Researcher: What is the target, and where does the binder sit?

Modeller: It is a response regulatory domain-containing protein from an unclassified Bacteriovorax, possibly just one domain. Two helices of an 89-residue minibinder cover a mostly helical site, hydrophobic in the middle and largely acidic at the rim. All structures and outcomes here are computed, not measured.

Researcher: The target sequence is: MTGKYKFLLVDDEPDIREIYEIFLSNILGKDFKFHFFLNGEECMKFMQNNCTPEDKVFVITDINMPVMDGFTLLKNLKESFQKVEVALCSAYDTNDYKCKGRDLGAIEFLPKPVDFERVASMIEERISS

The starting binder is: SSSSKLRIFIKIIRQLFKMIKTNSSRGKEIAKRLIEKIEESGLSEEDLQELIDIVEEQREENGGEEEDGREVFIELQSRLIEILRKKRR

Here is the predicted structure of the unmutated complex.
Amino acid sequence: MTGKYKFLLVDDEPDIREIYEIFLSNILGKDFKFHFFLNGEECMKFMQNNCTPEDKVFVITDINMPVMDGFTLLKNLKESFQKVEVALCSAYDTNDYKCKGRDLGAIEFLPKPVDFERVASMIEERISS
Amino acid sequence: SSSSKLRIFIKIIRQLFKMIKTNSSRGKEIAKRLIEKIEESGLSEEDLQELIDIVEEQREENGGEEEDGREVFIELQSRLIEILRKKRR
Repeated sequence: MTGKYKFLLVDDEPDIREIYEIFLSNILGKDFKFHFFLNGEECMKFMQNNCTPEDKVFVITDINMPVMDGFTLLKNLKESFQKVEVALCSAYDTNDYKCKGRDLGAIEFLPKPVDFERVASMIEERISS
Repeated sequence: SSSSKLRIFIKIIRQLFKMIKTNSSRGKEIAKRLIEKIEESGLSEEDLQELIDIVEEQREENGGEEEDGREVFIELQSRLIEILRKKRR
């Protein structure tokens, strides 16, 4: 029902999609929808085919992924889609990764294992705006 | 990259324990869907036993006096044991 934001989740582990569905539908409601991609290239193709630079999109992406990693995805998204917001996920909680993400335009850095309550909170903020 | 489905299910169980403390009804629904996913996943007997052990450990650490949450974990543990026994037949 929110229609204003599109929510995209990118992670190379296929089973994580079902985990996001279980937790987010419970926290945010059964009508909540998101798009899931196994790598950055699939996410970019979706954006290019289904979105304009004016669309509000929130992307949560793992950093270490085959095909197109999360830093490359972030860079490509920010170059083509001015309203996109990107949060990065990483098992490696280093200042270098945080700084690189911030310099490329990430709005948040999320350590793994993912805190689904935190993810839901970020989504709720955007739905209500 | 991806690793054991076991690690993912352990993460879900730990998040479930956290959630049940604040909302047992939500926790019960998630537990039911989690059991379905575990059963479909084809985990080995050793992995299923580890999940059972994790649930037991979480119950002991989080205290069994939270009446609403306790029933969810008893049901979760009972269903995991049932799945394990079916696999051993």

What do K5->M and M19->P do together?

Modeller: They are predicted to weaken binding. In the binder's first helix, K5 originally rests on target D15 and M19 on target F23; the candidate has no reliable placement. Proline may disrupt the helix, though neither edit is tested alone.

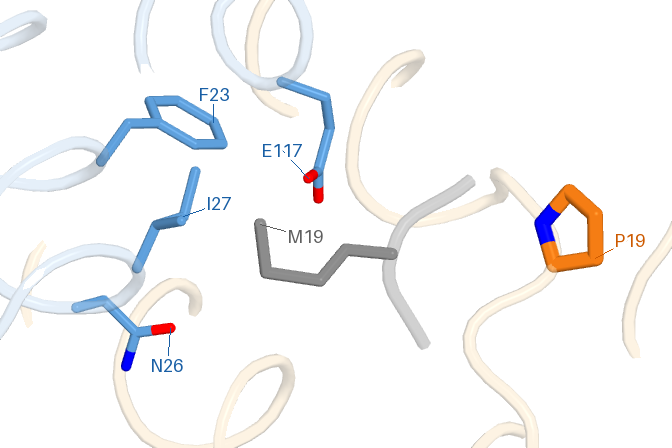
M19->P overlaid on the earlier pose near target F23, N26, I27 and E117, with the old side chain gray, the new one orange and target residues blue. Only one of the repeated predictions is pictured each time, with dashes for its possible hydrogen bonds; the discussion ignores those that don't recur across predictions.

Researcher: What about R33->K, in the second helix?

Modeller: Predicted binding is essentially unchanged, so the starting design stays. Arginine lies against target I22, while lysine only grazes target I22, S25 and N26. Both carry a positive charge.

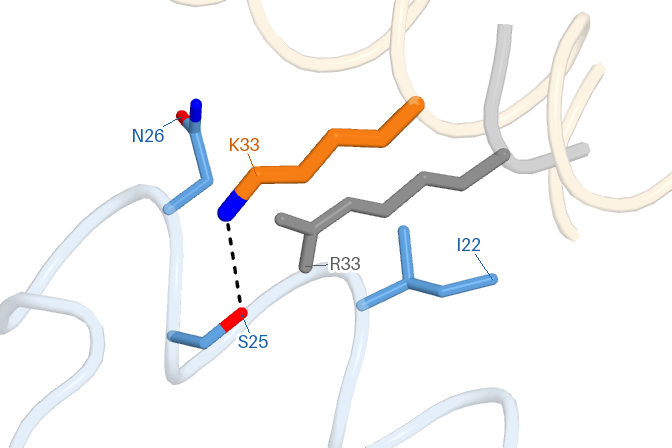
R33->K beside target I22, S25 and N26.

Researcher: And R33->D?

Modeller: This is predicted to strengthen binding greatly, and it becomes the current lead. Aspartate keeps the contact with target I22, adding a hydrogen bond to target N26 and a salt bridge to target K30. That lysine probably favors an acid over either positive residue. Elsewhere, binder K5 and R7 gain salt bridges to target E18 and D15 respectively, and binder I8 shifts from target I19 to E18.

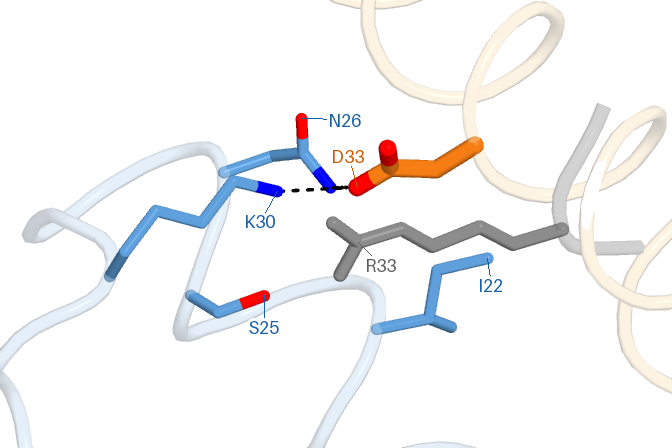
R33->D with target I22, S25, N26 and K30.

Researcher: How does I12->E with K18->Q fare?

Modeller: The candidate is predicted to bind far worse. In the current lead's first helix, I12 meets target I19 and I22, and K18 meets target P113. Afterwards, no dependable arrangement emerges. Burying a charge among isoleucines is a plausible cause.

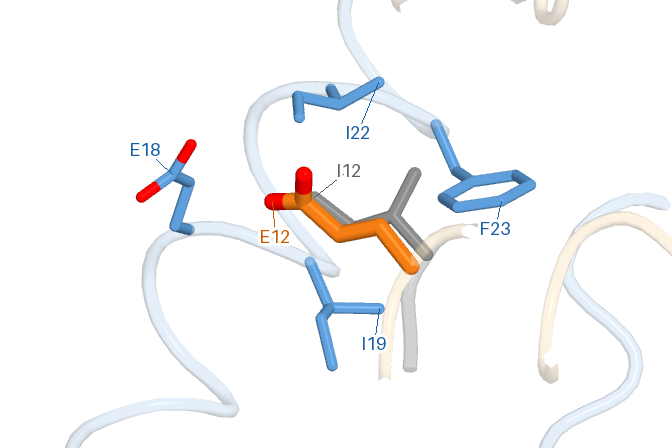
I12->E near target E18, I19, I22 and F23.

Researcher: What happens with I8->Y and R26->A?

Modeller: They are predicted to destabilize the complex severely. On the first helix, tyrosine keeps isoleucine's contacts with target D15 and E18, reaches target I19 and hydrogen-bonds to E18. But on the second, alanine only brushes target N26 and I27, where arginine lay against I27 and paired with target E117. Binder K5, R7 and K11 also lose salt bridges, so lost charge pairing may outweigh the added packing.

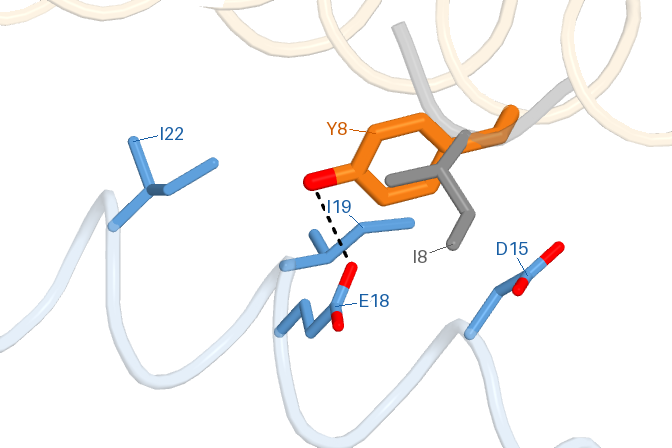
I8->Y with target D15, E18, I19 and I22.

Researcher: And M19->Y with E29->G?

Modeller: This pair is predicted to stabilize the complex and is carried forward. Methionine contacted target F23; tyrosine spans target F23, I27, F116 and E117, hydrogen-bonding to the last. A ring tipped with a hydroxyl seems suited to this boundary between hydrophobic and acidic surface. On the second helix, glutamate only skimmed target N26, whereas glycine's backbone hydrogen-bonds to it. Either edit could account for the gain.

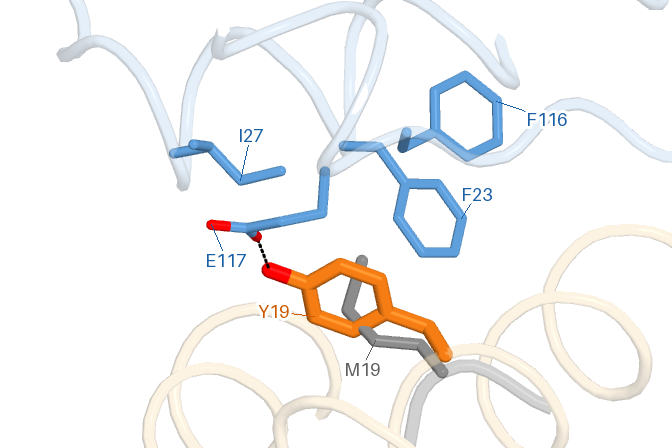
M19->Y among target F23, I27, F116 and E117.

Researcher: What do R26->Q and I30->L give?

Modeller: Much weaker binding is predicted. Binder R26 had leaned on target I27 and hydrogen-bonded to its backbone, while binder I30 sat against target F23 and N26. The candidate cannot be placed with confidence, so lost charge and altered branching are only possible explanations.

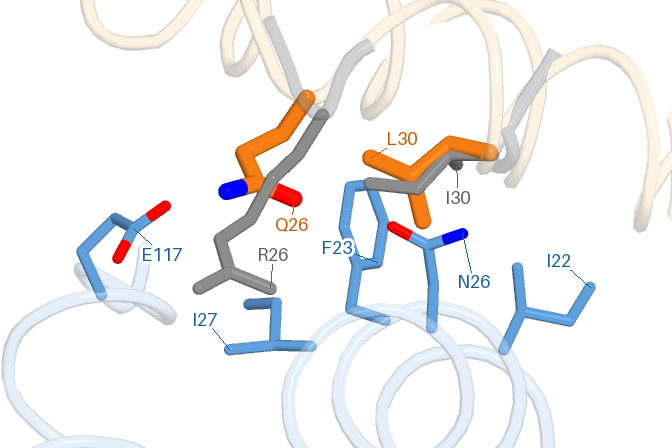
I30->L and R26->Q near target I22, F23, N26, I27 and E117.

Researcher: What about Q15->V and L16->I, in the first helix?

Modeller: They are predicted to weaken binding. Valine keeps glutamine's contact with target F23 and adds target F116, while binder position 16 hardly reaches F23 either way. However, binder Y19 loses its packing against target I27, and binder R26 its hydrogen bond there, which may explain the decline.

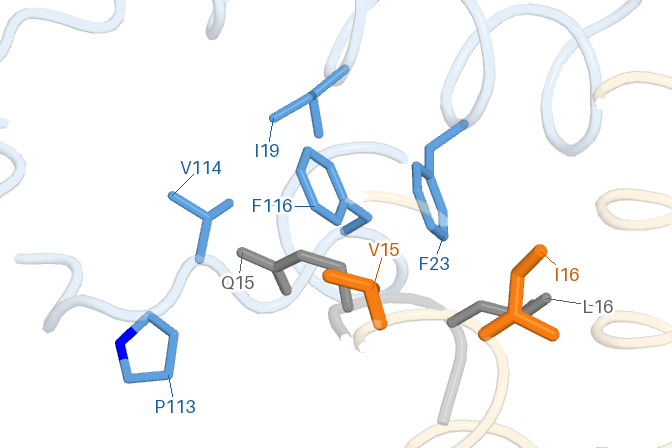
Q15->V and L16->I with target I19, F23, P113, V114 and F116.

Researcher: And I12->F alone?

Modeller: It is predicted to bind worse. The ring extends the contact from target I22 to I19 and F23, and binder K37 reaches target E18. Yet binder R7 and K11 lose their salt bridges to target D15, and binder I8 leaves target E18. The extra bulk may displace the first helix.

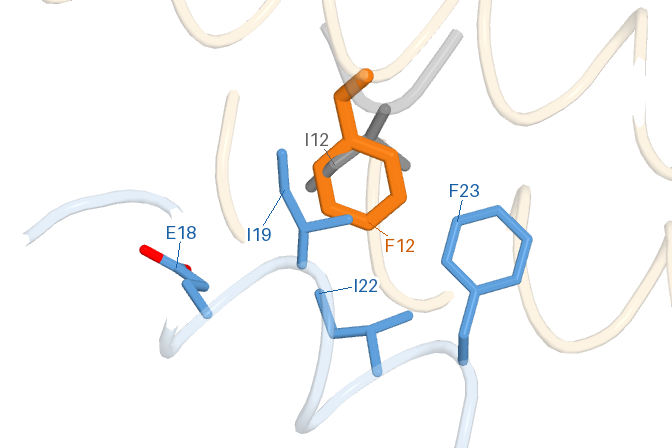
I12->F beside target E18, I19, I22 and F23.

Researcher: How about K18->S with K37->H?

Modeller: The edits are predicted to destabilize the complex. Serine scarcely reaches target P113, where lysine had rested. Histidine, on the second helix, preserves the contact with target I22, but binder D33 loses its own. Removing two positive charges near an acidic surface may also matter.

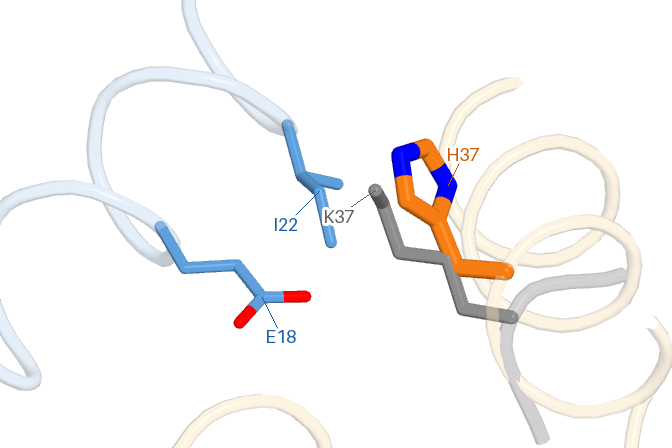
K37->H with target E18 and I22.

Researcher: What follows from G29->R and D33->M?

Modeller: Binding is predicted to weaken sharply, and no trustworthy pose emerges. Both original residues hydrogen-bonded to target N26, and binder D33 also touched target I22 and paired with target K30. Methionine cannot form that salt bridge, and arginine might repel the lysine.

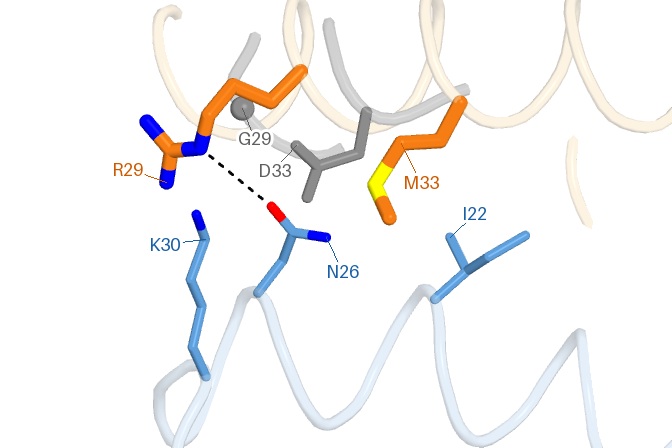
D33->M and G29->R near target I22, N26 and K30.

Researcher: And D33->E with L34->V?

Modeller: This candidate is predicted to bind worse. Glutamate retains the bonds to target N26 and K30 but loses the packing against target I22, which binder position 34 merely grazes before and after. Binder I8 also leaves target E18, and binder R26 loses its hydrogen bond to target I27. The longer acid may fit less well, although valine, a poorer helix former, could contribute.

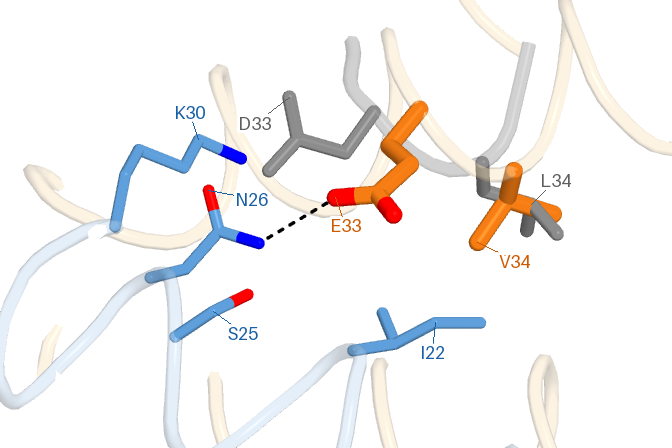
D33->E and L34->V with target I22, S25, N26 and K30.

Researcher: What about G29->Q and K37->Y?

Modeller: They are predicted to destabilize the complex greatly. Glycine's hydrogen bond to target N26 gives way to a faint contact, while tyrosine lies on target I22 as lysine did. Binder K11 loses its salt bridge to target D15, and binder I12 its contact with target I22, suggesting a shift across the interface.

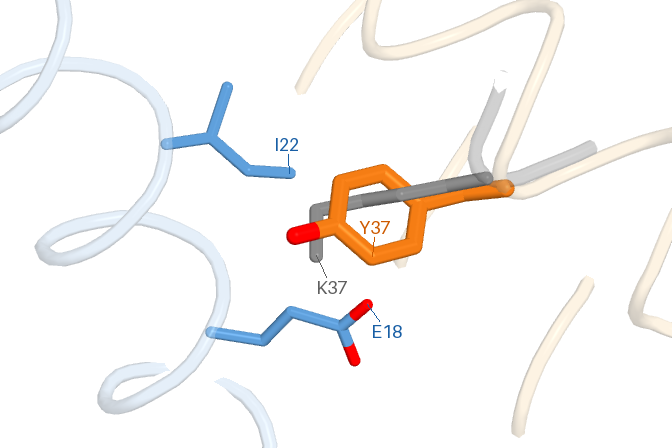
K37->Y beside target E18 and I22.

Researcher: And I12->S with L34->P?

Modeller: The candidate is predicted to bind much worse. Binder I12 had packed against target I22, with binder L34 just touching it; now the placement is uncertain. Serine removes hydrophobic surface and proline may break the second helix, so either could be responsible.

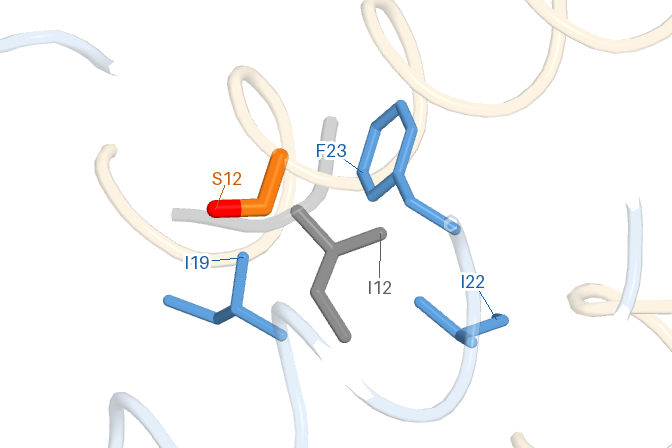
I12->S overlaid on the earlier pose near target I19, I22 and F23.

Researcher: What do the loop edits N23->Y and G42->K do?

Modeller: They are predicted to strengthen binding, and this becomes the current lead. Asparagine touched target E117; tyrosine also covers target D115 and hydrogen-bonds to it, although binder R26 loses its hydrogen bond to target I27. Binder position 42 makes no lasting target contact either way. Tyrosine is thus the likelier contributor, but its effect is not isolated.

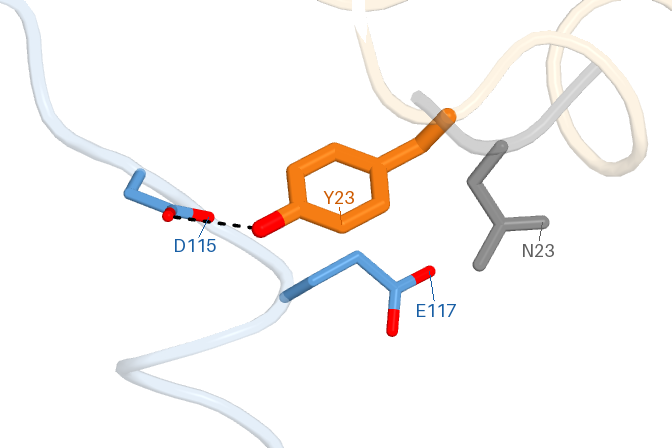
N23->Y with target D115 and E117.

Researcher: How do K5->R and Q15->Y fare?

Modeller: They are predicted to weaken binding. Arginine preserves the salt bridge to target E18, and tyrosine adds target I19, P113 and F116 to glutamine's contact with F23. Binder K18 also gains contact with target P113, while binder G29 loses its hydrogen bond to target N26. These contacts do not clearly explain the result.

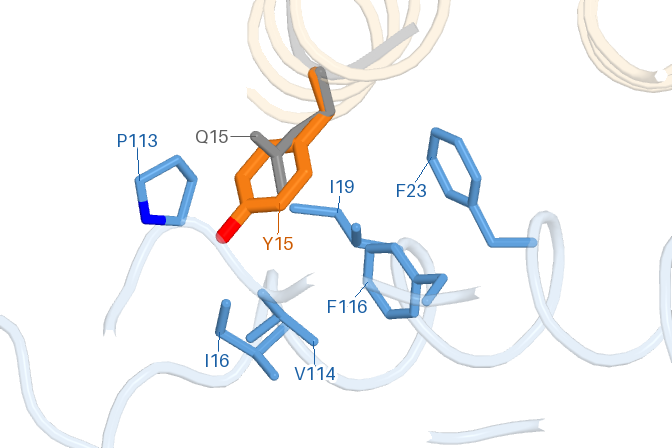
Q15->Y among target I16, I19, F23, P113, V114 and F116.

Researcher: Which design is best overall?

Modeller: The one carrying R33->D, M19->Y, E29->G, N23->Y and G42->K. It is predicted to bind far better than the start, with a confidently modelled interface.

Its sequence is: SSSSKLRIFIKIIRQLFKYIKTYSSRGKGIAKDLIEKIEESKLSEEDLQELIDIVEEQREENGGEEEDGREVFIELQSRLIEILRKKRR

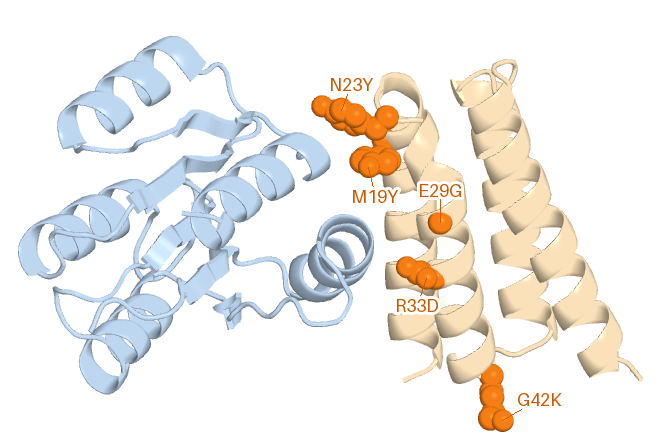
The final complex, with the target pale blue, the binder pale orange and side chains that differ from the start as orange spheres.

Researcher: What does this target want from a binder?

Modeller: The predictions most clearly favor a short acid at binder position 33, facing target N26 and K30. In the middle, they favor keeping binder I12 against target I19 and I22, and binder Q15 and I30 against target F23. At the rim, they favor positive side chains at binder 5, 7, 11 and 26, pairing with target E18, D15, E13 and E117. Tyrosines at binder 19 and 23 appear to suit target D115 and E117, and glycine at 29 suits target N26, though each arrives with another edit.

The predictions argue against a bulky ring at binder 12 and, from paired edits only, against polar residues there, prolines in the helices and replacing binder R26. Extra packing is not favored when it costs existing salt bridges.